A minibinder for an archaeal CheW-like protein

The binder covers a surface made mostly of strands on an archaeal CheW-like domain-containing protein: an exposed strand edge beside a hydrophobic patch, with charged residues around the rim. The structures and outcomes described here are all computed, with no experiment behind them.

Target: MNIEDVASESFLLIFEVSGRILGARASEVREVNKIESITRIPILKKPFIGFTNLHGDVVTLLDIGVMFFNKECKGSYIITVDHSNEHYGILIERVVDVIRPRADIFIRPEMSTVPEVENYTLAYISYKEKAVVPIISLENVIKAASSEVTQL

Starting binder, 64 residues: SDNIYKDMVDKLLKEFELSEEDRKRLEKIKRKIEKYGISLTRNEMVFVAALLEEKEEEKKRKNQ

Predicted complex (target, then binder):
Amino acid sequence: MNIEDVASESFLLIFEVSGRILGARASEVREVNKIESITRIPILKKPFIGFTNLHGDVVTLLDIGVMFFNKECKGSYIITVDHSNEHYGILIERVVDVIRPRADIFIRPEMSTVPEVENYTLAYISYKEKAVVPIISLENVIKAASSEVTQL
Amino acid sequence: SDNIYKDMVDKLLKEFELSEEDRKRLEKIKRKIEKYGISLTRNEMVFVAALLEEKEEEKKRKNQ
């Protein structure tokens, strides 16, 4: 867990995927876009589901709801992330908020509240005194997803 | 609402005094939301969130 990497951000993006609330550092995000269609490629290994064309760029789509929660994301929005000179899109259901990471929101829960993402969690925050939200590394999620598809 | 940025932009345009520059940027963002749903860059998302935070803080100071 690396609270300093999260605390130095100007903002955090809070989003919903497969009924779960997660967050990411805004610096990892290029855009949030609504997509109109997915070119589904059935032979791709989960969590990759296919591609979309976004402003003339091919964006590789991954469903982290499947990756972490075994539950398909039902959304039509993506968080776009550039990684290794490729464009990736993480499916989400909605943006919940964009918030400033003030020092008083960081917490150390006694147990992981979302154990499925624990290996990708940089820090935990208290969101509106209602929820413990893991702030995950999108780069590490994409690396892990890519390694499983290409690694033998 | 299912689109927090639409709500934030609408609130800013309706409830606060804005510079001409900020109003123009918000109206461009509003048109993108209306046309594409959310299709916002990181910088646009941060701009809206930071501006709303600023304006709400100003309002609190005026009300004390």

A short binder strand pairs with that edge, Ile38 and Leu40 making backbone hydrogen bonds to target Lys34 and Val32. The binder's first helix lies over target Val95, Asp97 and Val98, and its third covers target Phe11. Each design is built on, and compared with, the best so far, called the reference. Mutated residues are always the binder's, and their contact partners the target's.

The first design has leucine in place of Ile4, glutamate in place of Tyr36 and isoleucine in place of Glu53. Ile4 rests on Val95 and Asp97, Tyr36 grazes Lys34, and Glu53 forms salt bridges with Arg100 and Arg102. The predicted effect is negative, and the binder cannot be placed reliably. Losing the salt bridges may contribute.

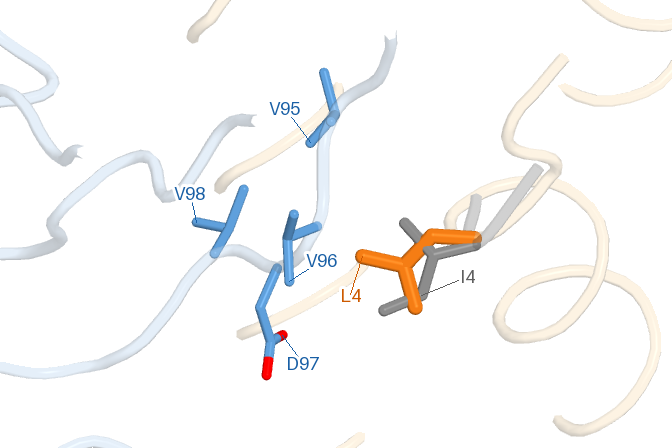
Leucine in place of Ile4, overlaid on the reference pose by target Val95 and Asp97, with the old side chain gray, the new orange and target residues blue. These views use one predicted model apiece and draw its polar contacts as dashes; a bond that most other predictions lack is treated as absent in the text.

Next come aspartate in place of Ser39, isoleucine in place of Ala49 and alanine in place of the salt-bridging Glu53. Ser39 skims the strand edge, while Ala49 sits against Phe11 and Val98. This has a negative predicted effect and leaves the pose uncertain. Crowding at 49 and lost charge at 53 are both plausible causes.

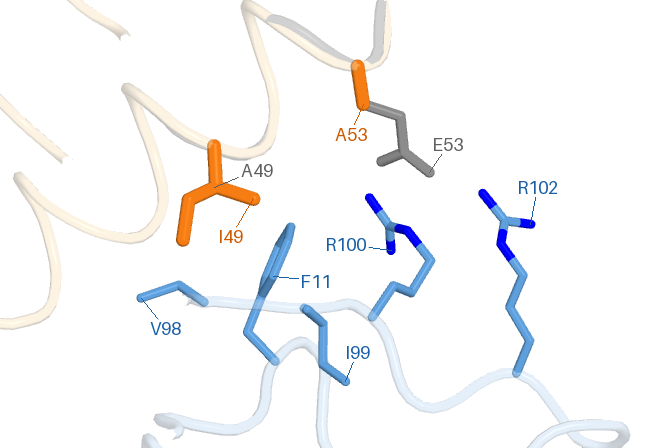
Alanine in place of Glu53 and isoleucine in place of Ala49, overlaid on the reference pose by target Phe11, Val98, Arg100 and Arg102.

Another design puts methionine in place of Tyr36, valine in place of Arg42 and isoleucine in place of Ala50. Tyr36 lies by Lys34 and Ala50 on Phe11. Arg42 leans on Ala26 and hydrogen-bonds to the backbone of Ser27, Val29 and Arg30. The predicted effect is negative, with no dependable pose. Valine cannot supply arginine's side-chain hydrogen bonds, though any of the mutations could be responsible.

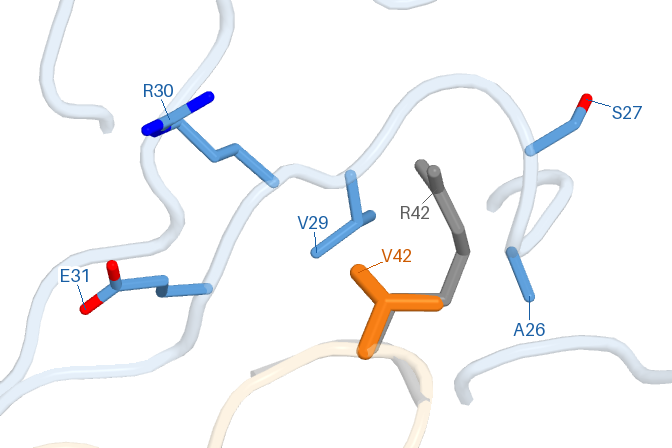
Valine in place of Arg42, overlaid on the reference pose by target Ala26, Ser27 and Val29.

Leucine in place of Ile4 is then combined with arginine in place of Ser39 and valine in place of Ala50. The originals face Val95 and Asp97, the strand edge, and Phe11, respectively. Together they have a negative predicted effect. The pose is unresolved, perhaps because the reshaped hydrophobic side chains fit less well.

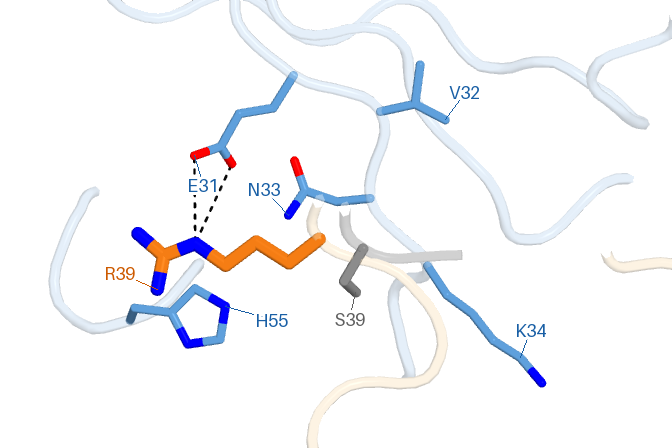
Arginine in place of Ser39, near target Val32, Asn33 and Lys34.

Glutamate goes in place of Asp2, a loop residue with no consistent partner. The predicted effect is neutral. The longer side chain only brushes Tyr77 and Arg94, and the starting binder remains the reference.

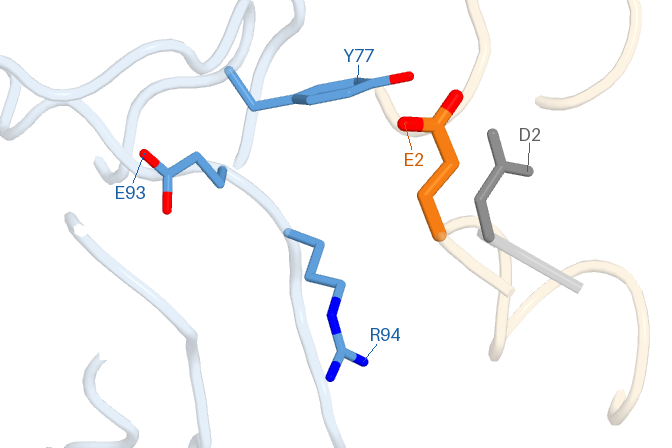
Glutamate in place of Asp2, near target Tyr77 and Arg94.

On the strand, leucine goes in place of Ile38, whose side chain lies against Val32 and Tyr77. The predicted effect is positive, and this becomes the reference. Leucine keeps those partners and the backbone bond to Lys34, so the contacts alone do not explain the gain.

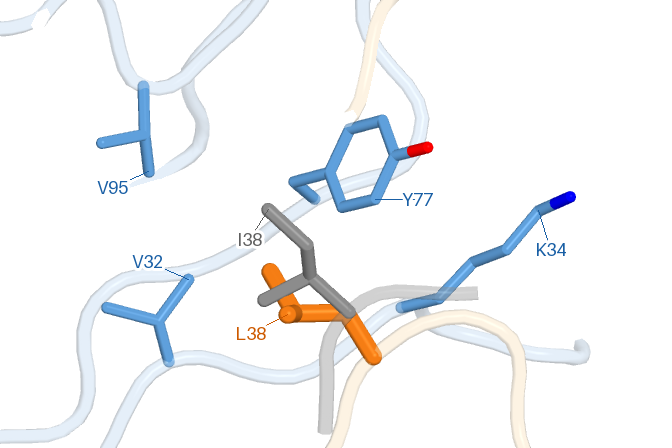
Leucine in place of Ile38, near target Val32, Lys34 and Tyr77.

The next design has leucine in place of Arg42, which here rests on Ala26 and Ser27 while bonding to the nearby target backbone. A strongly negative predicted effect follows, and no reliable pose emerges. Exposed backbone carbonyls there probably need a hydrogen-bond donor, which leucine's side chain lacks.

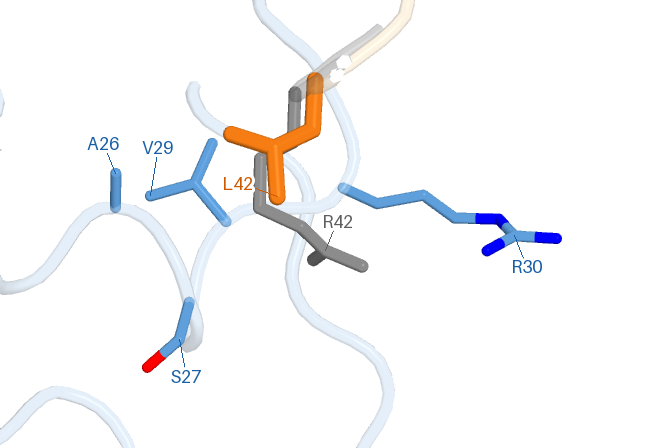
Leucine in place of Arg42, near target Ala26, Ser27 and Val29.

Asparagine in place of Gly37 comes with tryptophan in place of Arg42 and arginine in place of Met45. Gly37 just reaches Lys34, Arg42 holds the backbone around Ser27, and Met45 covers Val32. The predicted effect is strongly negative, with the binder's position unclear. Besides the loss of Arg42, a charge against hydrophobic Val32 may be costly.

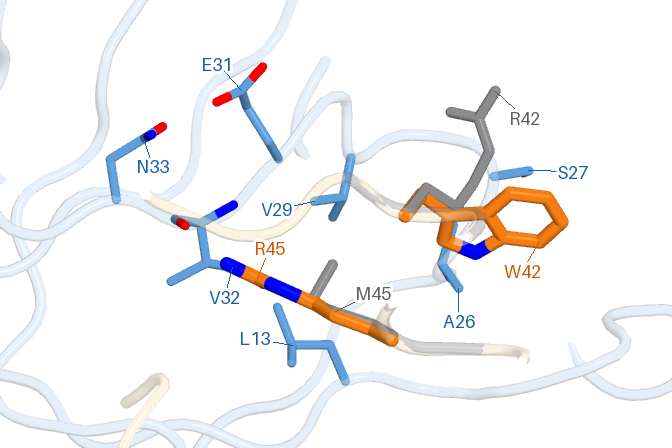
Tryptophan in place of Arg42 and arginine in place of Met45, overlaid on the reference pose by target Ala26, Ser27 and Val32.

In the first helix, arginine goes in place of Met8, which makes no lasting contact. The predicted effect is strongly positive, and Arg8 joins Leu38 in the reference. It forms a salt bridge with Asp97, apparently turning an idle position into an anchor at the rim of the patch.

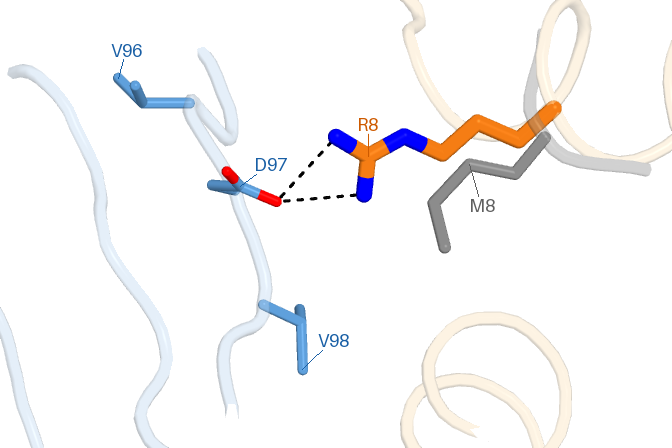
Arginine in place of Met8, near target Asp97.

Isoleucine then goes back in place of Leu38, which contacts Val32 and Tyr77. The reversal has a negative predicted effect. Isoleucine keeps Tyr77 and the Lys34 bond but loses Val32, and binder Thr41 comes off Glu31. Leucine, branching farther from the backbone, may fit this spot better.

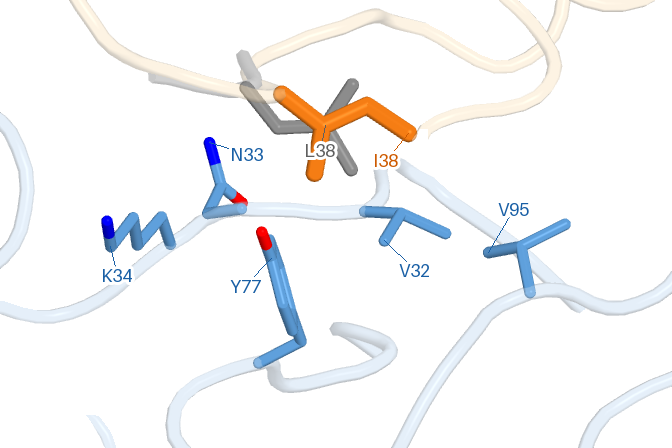
Isoleucine in place of Leu38, near target Val32, Lys34 and Tyr77.

Another design has tyrosine in place of both Leu38 and Met45, which share Val32, and proline in place of Glu53, now paired with Arg100. Its predicted effect is strongly negative. Tyr45 reaches Val29, Val32 and Val98 and bonds to the backbone of Ala26 and Val29, but Tyr38 retains only Tyr77, and Pro53 has no stable partner. Weaker strand pairing, the missing salt bridge and a proline within a helix may outweigh the gains.

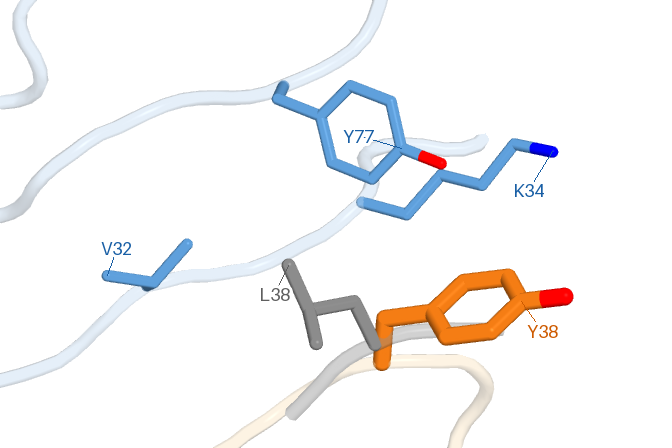
Tyrosine in place of Leu38, near target Val32, Lys34 and Tyr77.

Arginine goes in place of Thr41, which lies against Glu31. The predicted effect is neutral, and the reference stands. Binder Tyr36 picks up His55, but Arg41 approaches the similarly charged Arg30, and these changes may cancel.

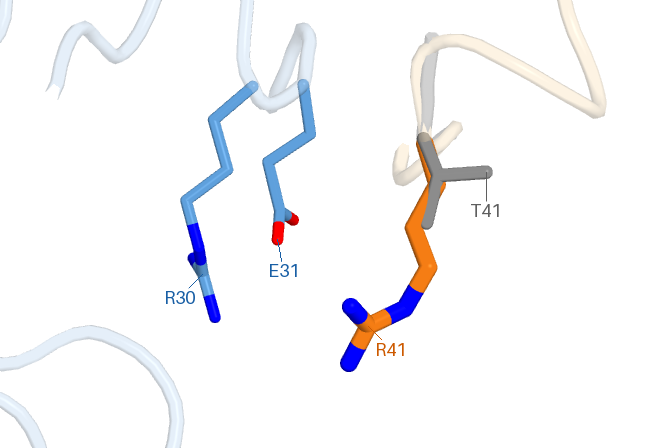
Arginine in place of Thr41, near target Arg30 and Glu31.

Leucine in place of Arg42 is now tried with Arg8 present, replacing the residue that meets Ala26, Ser27, Val29 and Arg30. The predicted effect is again strongly negative, and the pose uncertain. The added salt bridge seemingly cannot compensate for this anchor.

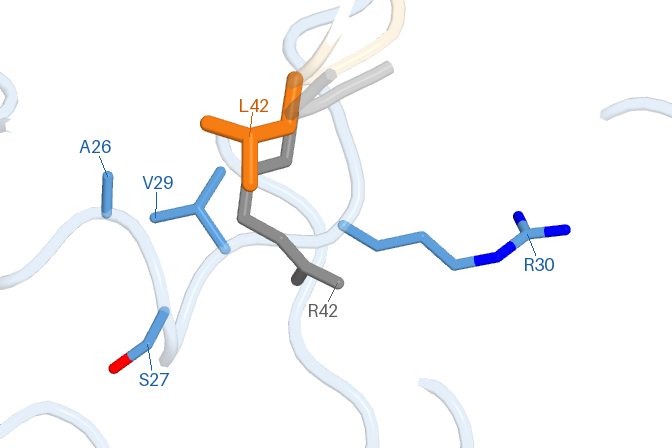
Leucine in place of Arg42, near target Ala26, Ser27, Val29 and Arg30.

Next are aspartate in place of Leu38, isoleucine in place of Leu40 and methionine in place of Ala49. The leucines pair with Lys34 and Val32, and Ala49 touches Phe11 and Val98. The combination has a negative predicted effect. Ile40 keeps its backbone bond, Asp38 hydrogen-bonds to Tyr77 but gives up Val32 and Lys34, and Met49 loses Phe11. Poorer hydrophobic cover and strand pairing probably both count.

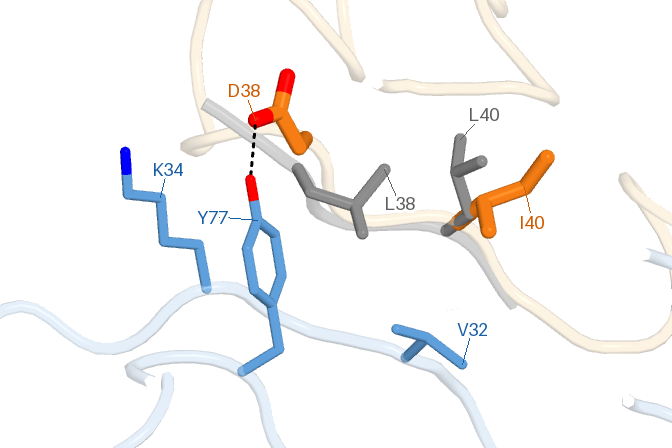
Aspartate in place of Leu38 and isoleucine in place of Leu40, near target Val32, Lys34 and Tyr77.

Asparagine in place of Leu38 and arginine in place of Leu40 alter the same strand-pairing residues, alongside isoleucine in place of Glu53, the partner of Arg100. The predicted effect is strongly negative. The binder shifts, neither new strand residue holds the target, and Ile53 lands on Asn33 and Tyr77. The mutated positions likely helped set the original orientation.

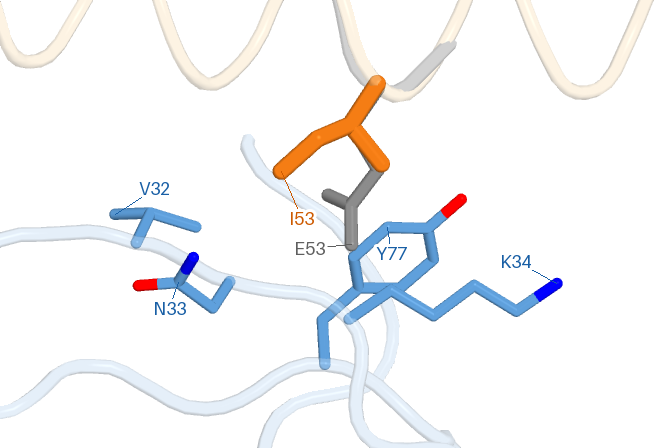
Isoleucine in place of Glu53, near target Asn33 and Tyr77, with the old binder overlaid on the new pose.

Phenylalanine in place of Tyr5 comes with arginine in place of Thr41 and isoleucine in place of Met45. The originals touch Val98, Glu31 and Val32, respectively. Here the predicted effect is positive, and all three enter the reference. Phe5 spans Val95 and Val98, Ile45 spans Val32 and Val98, and Arg41 forms a salt bridge with Glu31 while still near Arg30. Since Arg41 alone is neutral, fuller cover of the valines is a likely explanation, but no single mutation can take the credit.

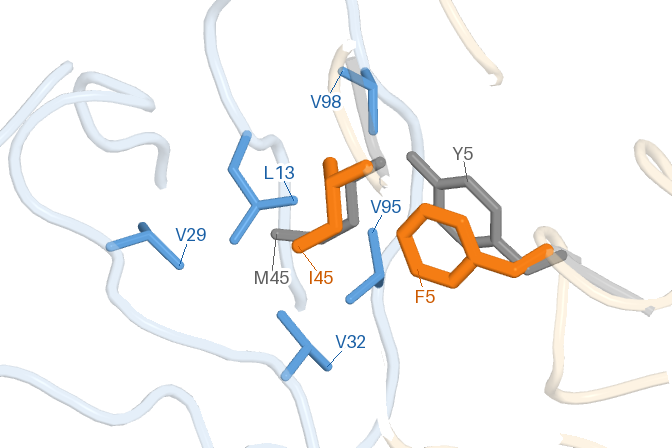
Isoleucine in place of Met45 and phenylalanine in place of Tyr5, near target Val32, Val95 and Val98.

Glutamate is tried again in place of Asp2, which by now rests on Tyr77 and hydrogen-bonds to it. The predicted effect is neutral. Glu2 only skims Tyr77 and Arg94, suggesting that the bond adds little.

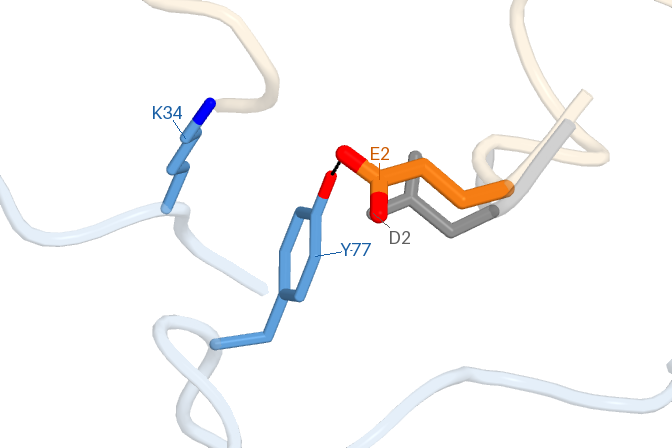
Glutamate in place of Asp2, near target Lys34 and Tyr77.

Tryptophan alone goes in place of Arg42, still engaged with Ala26, Ser27, Val29 and Arg30. Its predicted effect is negative. Only the main-chain bond to Arg30 survives, so bulk appears to be no substitute for arginine's reach and hydrogen bonding.

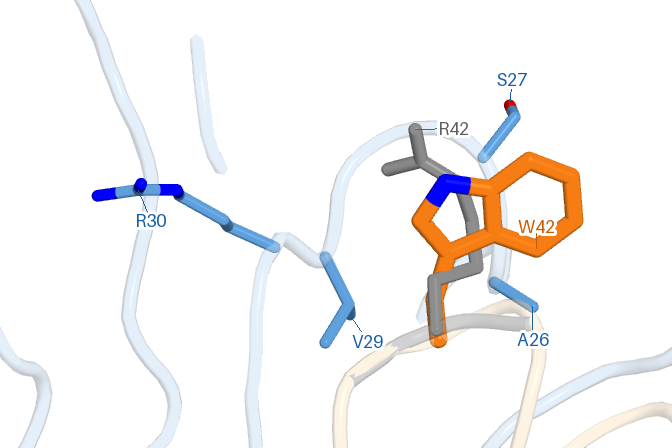
Tryptophan in place of Arg42, near target Ala26, Ser27, Val29 and Arg30.

The best design carries Phe5, Arg8, Leu38, Arg41 and Ile45. Its interface is modelled with confidence and is predicted to be far better than the starting one.

Final binder: SDNIFKDRVDKLLKEFELSEEDRKRLEKIKRKIEKYGLSLRRNEIVFVAALLEEKEEEKKRKNQ

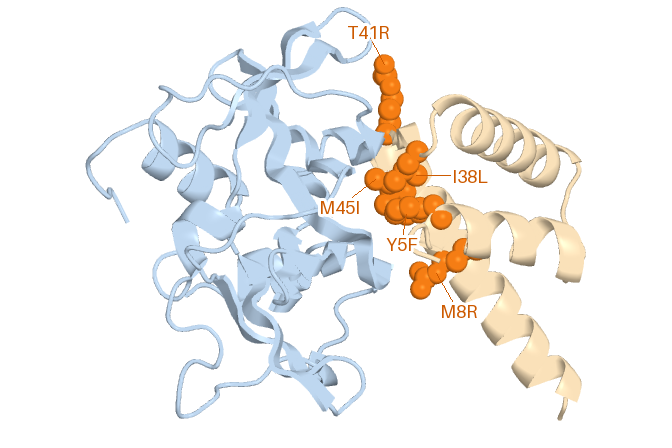
The final complex, target pale blue and binder pale orange, with side chains that differ from the start as orange spheres.

The predictions favor a binder that pairs with the target's strand edge through positions 38 and 40, with leucine at 38 covering Val32 and Tyr77. They favor hydrophobic side chains at 4, 5 and 45 over the target's valines, arginine at 42 for the backbone of Ser27 and Val29, and arginine at 8 opposite Asp97. Alanines at 49 and 50 against Phe11, and glutamate at 53 facing Arg100 and Arg102, also look worth keeping, although they change only in combination with other mutations. Either acidic residue serves at position 2. The predictions argue against hydrophobic replacements at 42 and, less directly, against polar or oversized residues at 38 and charge at 40 or 45.